An antibody Fv against a Planctomycetota BON domain-containing protein

A glutamate on a loop, within reach of both antibody chains, marked this site on a BON domain-containing protein from Planctomycetota. Beside it ran a largely hydrophobic helical surface.

The target sequence was: MDLRIQDRASKQIAECVERLVRSRTGGRIRNLKVEVTNREIILSGRTTTYYDKQLATHAALAALEDFSLTNEIEVC

The starting antibody was: VH: EVQLVESGAEVKKPGSSVKVSCKASGGTYDIDTISWVRQAPGQGLEWMGRILVILDITRYAQKFQGRVTITADESTSTAYMELSSLRSEDTAVYYCARTIVTEDGGIREYWGQGTTVTVSS VL: QSALTQPASVSGSLGQSVTISCTGTSSNIGRLGFVSWYQQHPGKAPNLMIYDTDKQPGVSNRFSGSKSGNTASLTISGLQAEDEADYYCSSLDRSRLRVFGGGTKLTVL

A model of the two together, with the target as the first chain:
């Protein structure tokens, strides 16, 4: 795959996952960031409940069955 | 609004190959995955594999690894499934299914009408 | 890849409720889950009813999905004649491959 095509696709996927996570968690994750590289999704941000962190994980994985997930969202 | 139309029925001999197409139209979406599922007469559903179109990532069920190839052509909105070295037990209806994430964050799945493939000598 | 076990058939009377079970393992339903439920009428393609815990647009409120441990359940309340169909569950295994249950034939009496 052309590296330029992969970069655009990764950004499109990241934006899609971000919208899905925000929707499922009701926007309760502050500074949410989604990175997509080589079949991995990396979530970061801050929230107050483990429940919202779990929802974010579930939402991201439900949308992209071919990806693994690293959830770095901090619960504070 | 999303419609999936599969290619017509096929009659094949053992040892040959079949290539089924699945053309999608309509809908607005960010990403999609095309899956192929077959159903032998009187039997249940059997997942064959999928393709994440925008990254060209494929996964195949272990049973079909080495015999199945799934591809997609974004310019024509068409996915393909090719199954080689056909046997009589490959006689089934072959379905394509498109799972999409819509612009509003919804996950939706649409199925083609099915393609009957008959393998007989 | 692990099989998902469904009863071969269930039945219920008009207006009653039925539950269709789907039992897997800790490596699919019991872990990541992502259980989906499909309805298939004779001669037709399957139709996605529930993806994970979310009901698809246009699916009646009479249909609900739940999961506990390694078992997922589809409950259909207020049974109607058109509910008579085959029902399949599916899940992702640990390798992210889909597997279907064997299917359950629902008969409405």
């Amino acid at each position: 795959m052309d590296l330029r095509i992969q970069d655009r696709a990764s950004k499109q996927i990241a934006e899609c996952v971000e919208r899905l996570v925000r929707s499922r968690t009701g926007g309760r994750i502050r500074n949410l960031k989604v990175e997509v590289t080589n079949r991995e999704i990396i979530l970061s941000g801050r929230t107050t409940t483990y429940y919202d962190k779990q929802l974010a994980t579930h939402a991201a994985l439900a949308a992209l069955e071919d990806f693994s997930l690293t959830n770095e969202i901090e619960v504070c | 609004e999303v419609q999936l139309v599969e290619s017509g029925a096929e009659v094949k001999k053992p040892g040959s190959s079949v290539k089924v197409s699945c053309k999608a139209s309509g809908g607005t979406y960010d990403i999609d995955t095309i899956s192929w599922v077959r159903q032998a007469p009187g039997q249940g559903l059997e997942w064959m594999g999928r393709i994440l179109v925008i990254l060209d990532i494929t996964r195949y069920a272990q049973k079909f690894q080495g015999r199945v190839t799934i591809t997609a052509d974004e310019s024509t909105s068409t996915a393909y499934m090719e199954l080689s070295s056909l046997r009589s037990e490959d006689t089934a209806v072959y379905y394509c299914a498109r799972t999409i994430v819509t612009e509003d964050g919804g996950i939706r799945e649409y199925w083609g009408q099915g393609t009957t493939v008959t393998v007989s000598s | 890849q692990s099989a998902l076990t469904q009863p071969a058939s269930v039945s219920g009377s008009l207006g009653q409720s039925v539950t269709i079970s789907c039992t897997g393992t800790s490596s699919n339903i019991g872990r990541l889950g992502f259980v989906s439920w499909y309805q298939q009428h004779p001669g037709k393609a399957p139709n996605l009813m529930i993806y994970d815990t979310d009901k698809q647009p246009g699916v009646s409120n009479r249909f609900s999905g739940s999961k506990s441990g390694n078992t997922a359940s589809l409950t259909i309340s207020g049974l109607q004649a058109e509910d008579e169909a085959d029902y399949y569950c599916s899940s992702l295994d640990r390798s992210r491959l889909r597997v279907f249950g064997g299917g359950t034939k629902l008969t409405v009496l």

Numbering ran sequentially along each chain, with antibody residues labelled VH or VL. That glutamate was the target's Glu65, and the helical surface included its Ile13, Cys16 and Leu20. All structures and binding effects were computed, and only experiments could confirm them. Each mutant was built on, and compared with, the working design, the best so far.

The first mutant, VH V101M with VL L32N, ranked about the same and was set aside. In CDR-H3, methionine kept valine's contact with target Cys16 and reached Leu20 and Ala63, while the VL asparagine lost a faint touch on target His58 and Leu61.

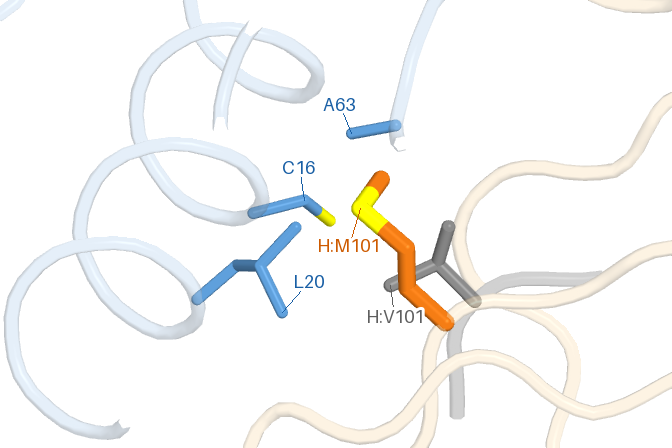
VH V101M is shown with target Cys16, Leu20 and Ala63, with the old side chain gray, the new one orange and the target's residues blue. Throughout, dashed lines are the polar contacts of just the one model drawn; only those that persist from model to model count as bonds in the text.

VL L92N left predicted affinity essentially unchanged and was not kept. The CDR-L3 leucine had rested against target Glu65, which asparagine only grazed, suggesting that this packing contributed little.

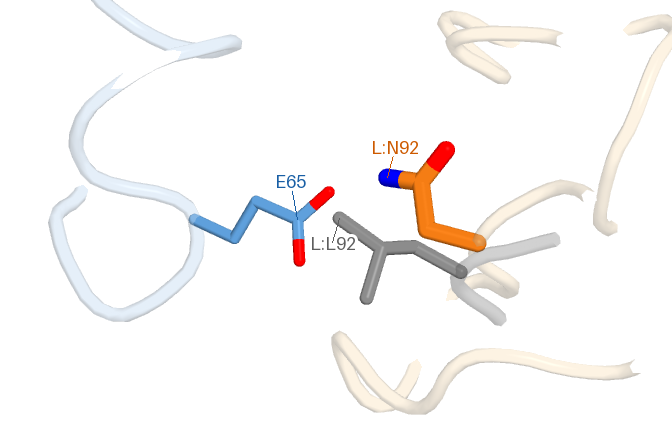
VL L92N is shown beside target Glu65.

With VH D30P, predicted affinity rose sharply, and this became the working design. The CDR-H1 aspartate had a backbone hydrogen bond with target Gln12, packing against Cys16 and a salt bridge to Arg19. Proline simply lay against Gln12, but neighbouring VH Ile31 gained target Ile13 and Ala63. The rigid ring may have shaped the loop to seat that isoleucine better.

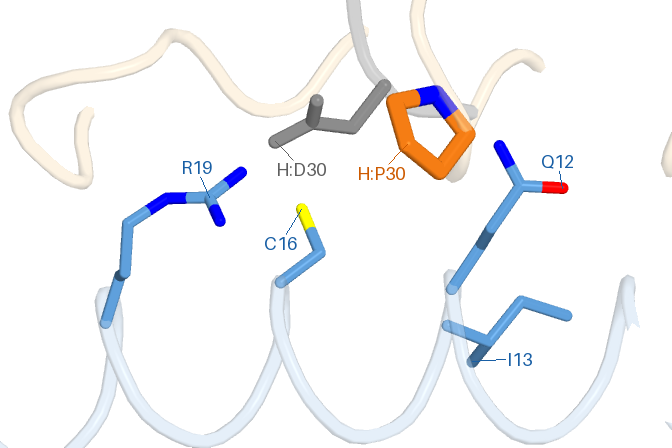
VH D30P is shown with target Gln12, Ile13, Cys16 and Arg19.

VH P30Q with VH I54V ranked far worse. Glutamine traded proline's contact on target Gln12 for Cys16 and a hydrogen bond to Arg19, and VH Ile31 lost target Ala63. In CDR-H2, the shorter valine retained target Ala9 and Ile13 but not Gln12. Either replacement could have contributed.

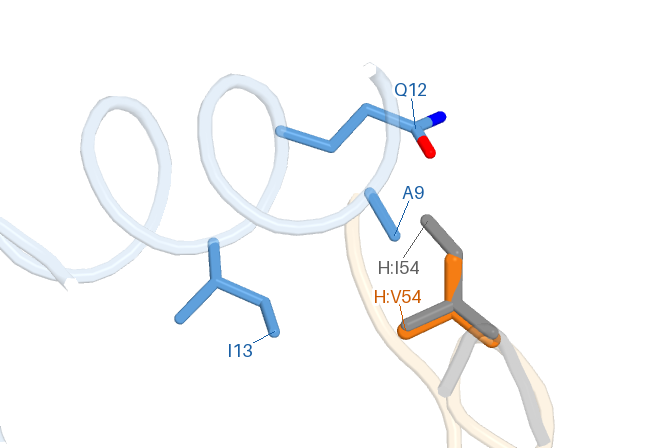
VH I54V is shown with target Ala9, Gln12 and Ile13.

For VH Y29K with VH P30D, computed binding went down. Neither side chain at VH position 29 engaged the target steadily. Aspartate recovered its salt bridge to target Arg19, yet VH Ile31 again lost target Ala63, hinting that the neighbouring packing mattered more than the charge pair.

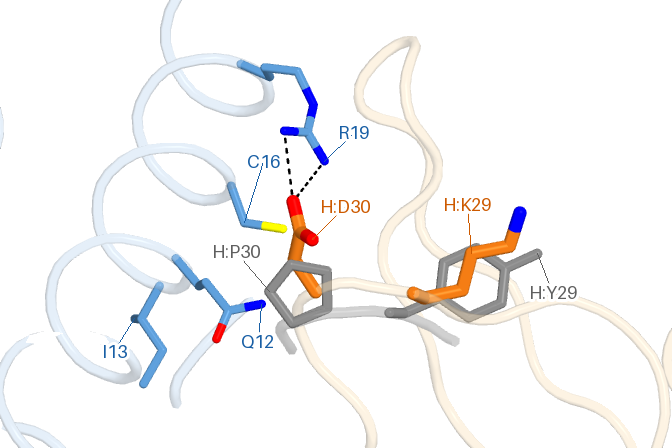
VH P30D and Y29K are shown with target Gln12, Cys16 and Arg19.

VL R98W ranked level with the working design and was not adopted. In CDR-L3, a salt bridge to target Glu65 gave way to a hydrogen bond and packing, while VL Tyr51 lost its own hydrogen bond to that glutamate. Gains and losses apparently balanced.

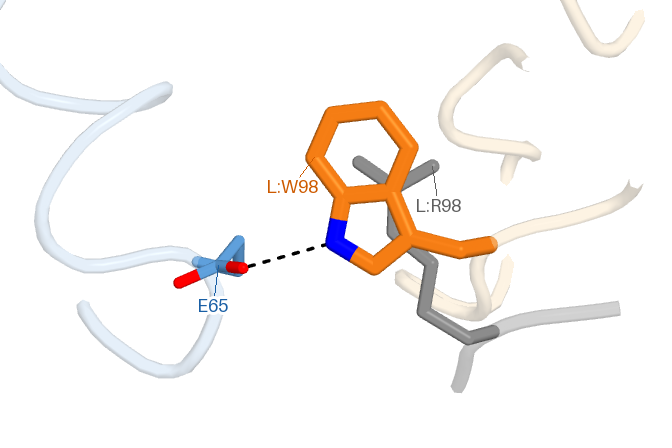
VL R98W is shown beside target Glu65.

The mutant combining VH P30T, R50H and R59T was predicted to bind far more weakly. Both CDR-H2 arginines had formed salt bridges to target Asp66, and VH Arg50 also to Glu65; their replacements offered only hydrogen bonds. Without the proline, VH Ile31 also slipped off target Ala63. Lost charge pairing and altered loop packing were both plausible causes.

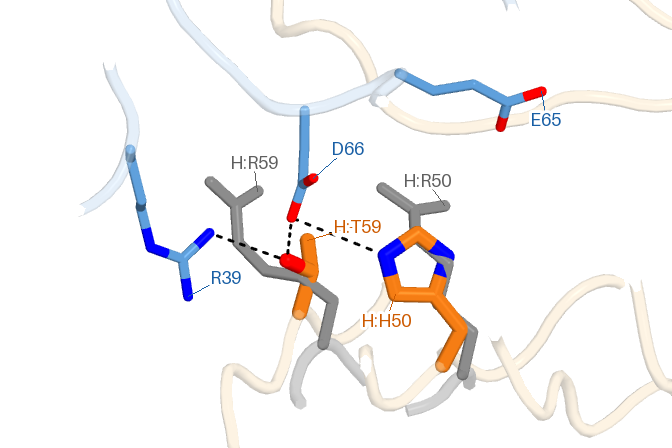
VH R59T and R50H are shown with target Arg39, Glu65 and Asp66.

VL F34L with VL L97E ranked better, and both were carried forward. In CDR-L1, leucine covered target His58, Leu61 and Ala62 as phenylalanine had, while VL position 97 made no lasting contact before or after. Elsewhere, VL Leu32 settled against target Leu61, VL Arg96 against Asp66 and VH Val101 against Ala63. The fit may have become closer, but neither replacement was tested alone.

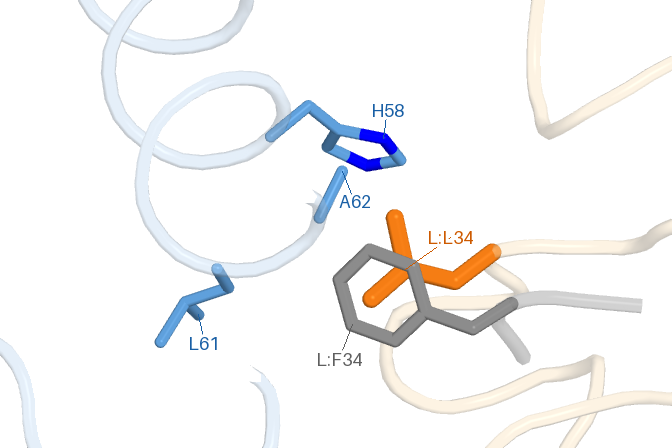
VL F34L is shown with target His58, Leu61 and Ala62.

With VH I31Q and VH E103K, predicted affinity fell. Glutamine kept target Cys16 and Ala63, hydrogen bonding to the latter's backbone, but gave up isoleucine's contacts with Ile13 and Leu64. Lysine preserved the backbone hydrogen bond to target Arg19. A polar amide probably suited the hydrophobic patch poorly, although a positive charge near Arg19 might also have hurt.

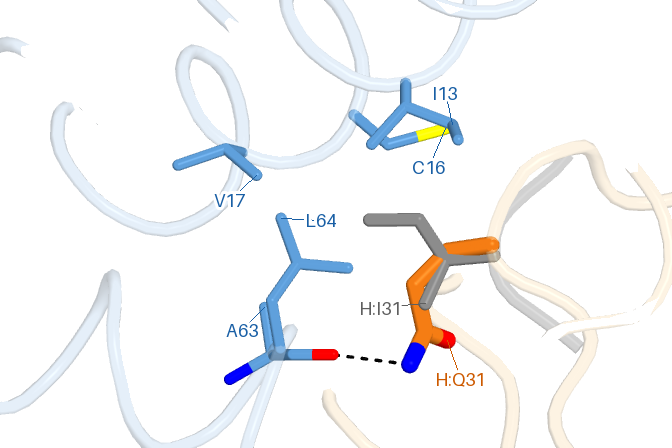
VH I31Q is shown with target Ile13, Cys16, Ala63 and Leu64.

VL D54G left computed binding about where it was, so the aspartate stayed. Glycine removed this CDR-L2 position's packing and salt bridge with target Arg24, which therefore seemed dispensable.

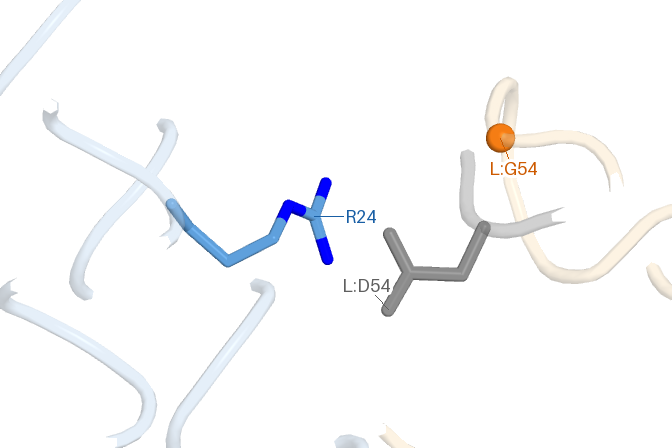
VL D54G is shown beside target Arg24.

The combination of VH D104E, VH E109Q and VL R98W was predicted to bind more tightly and became the working design. In CDR-H3, position 104 still only brushed target Ser23, and position 109 still lacked a stable contact. Tryptophan again exchanged the salt bridge to target Glu65 for a hydrogen bond, and VL Arg96 gained one to that residue's backbone. Since R98W alone had been neutral earlier, the contacts offered no clear explanation.

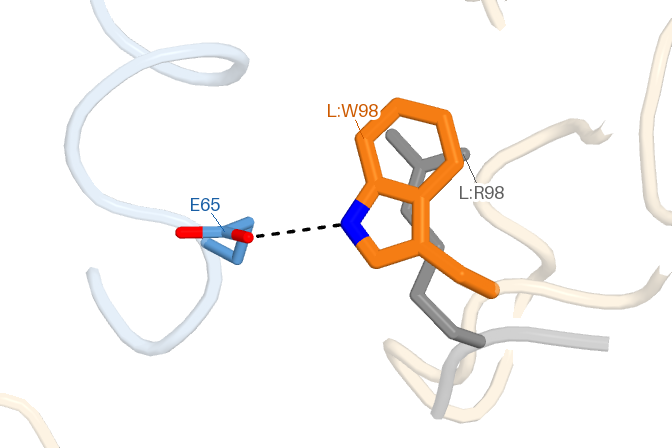
VL R98W is shown with target Glu65.

VH E103W made no appreciable difference to the ranking and was left out. Tryptophan kept the backbone hydrogen bond to target Arg19 and added packing against it. Glutamate, lysine and tryptophan had all supported that bond, as expected of a main-chain interaction.

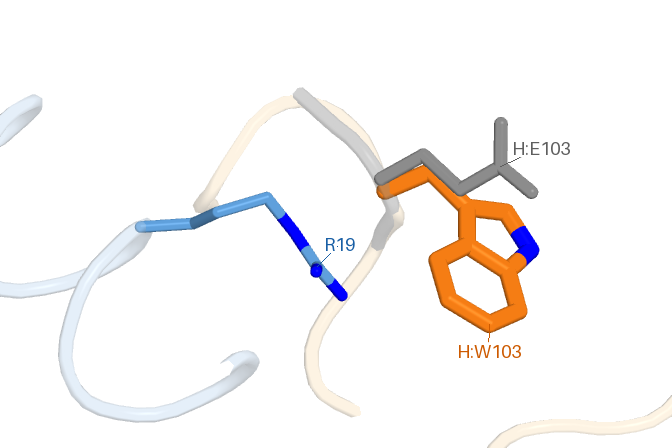
VH E103W is shown beside target Arg19.

When VH I31Q was paired with VH V101K, computed binding went down steeply. Isoleucine had covered target Ile13, Cys16, Ala63 and Leu64, and valine Cys16 and Leu20. The mutant could not be placed reliably, so its contacts were unknown, but burying an amide and a charge on that surface was probably costly.

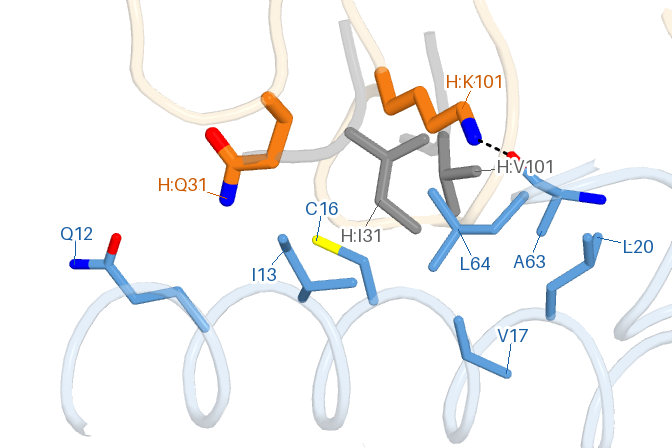
VH I31Q and V101K are shown with target Ile13, Cys16, Leu20, Ala63 and Leu64.

For VH I57L with VH G106K, predicted affinity held steady, and neither was retained. The CDR-H2 leucine kept target Arg39 and Asp66 but lost Phe67, which VH Leu55 picked up, perhaps in compensation. VH position 106 merely went from skimming target Leu20 to skimming Ser23.

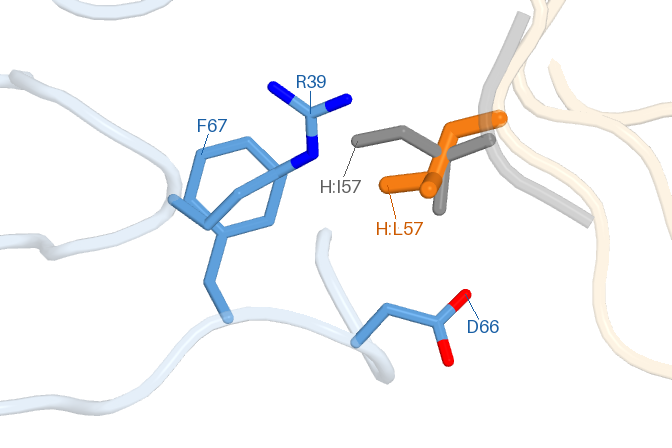
VH I57L is shown with target Arg39, Asp66 and Phe67.

VH R50Q with VH V101G ranked far worse. Arginine had lain against target Glu65 and paired with Asp66, while valine had covered Cys16 and Leu20. No trustworthy arrangement of the complex emerged; losing the charge, the hydrophobic side chain or both could have been responsible.

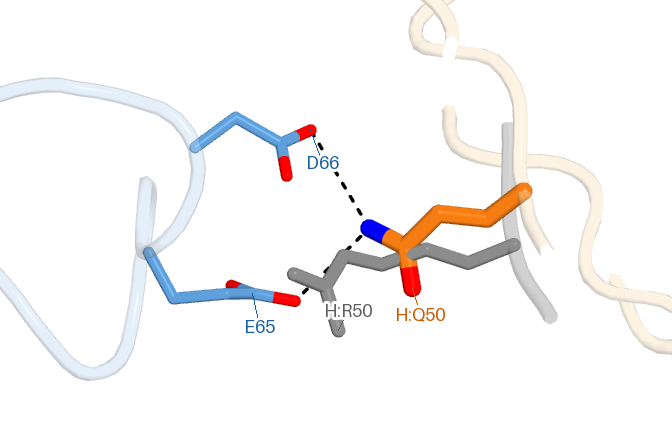
VH R50Q is shown with target Glu65 and Asp66.

The best design overall carried VH D30P, D104E and E109Q with VL F34L, L97E and R98W. It ranked far better than the start, and its interface was modelled with confidence.

Its sequence was: VH: EVQLVESGAEVKKPGSSVKVSCKASGGTYPIDTISWVRQAPGQGLEWMGRILVILDITRYAQKFQGRVTITADESTSTAYMELSSLRSEDTAVYYCARTIVTEEGGIRQYWGQGTTVTVSS VL: QSALTQPASVSGSLGQSVTISCTGTSSNIGRLGLVSWYQQHPGKAPNLMIYDTDKQPGVSNRFSGSKSGNTASLTISGLQAEDEADYYCSSLDRSREWVFGGGTKLTVL

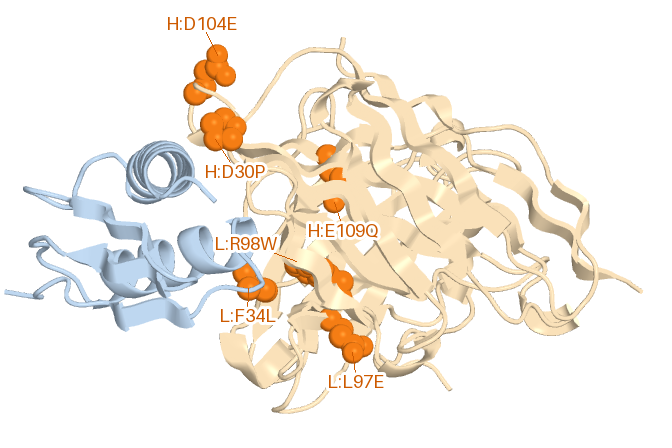
The whole final complex is shown with the target pale blue, the antibody pale orange and side chains differing from the start as orange spheres.

Taken together, the predictions favored hydrophobic cover for the target's helices. Proline at VH 30 had the clearest support, being the only replacement to improve the ranking alone. VH Ile31, Ile54 and Val101 supplied aliphatic packing around target Ile13, Cys16 and Leu20, and VL Leu34 met His58 and Ala62. At the target's acidic Glu65 and Asp66, the favored designs kept VH Arg50 and Arg59, while VL 98 accepted arginine or tryptophan, both hydrogen-bond donors.

The predictions disfavored mutants that removed the proline or those VH arginines, put glutamine at VH 31, or put lysine or glycine at VH 101, although each of these changes came with others. They tolerated the replacements tried singly at VL 54, VL 92 and VH 103, and required neither the salt bridge from VH 30 to target Arg19 nor that from VL 54 to target Arg24.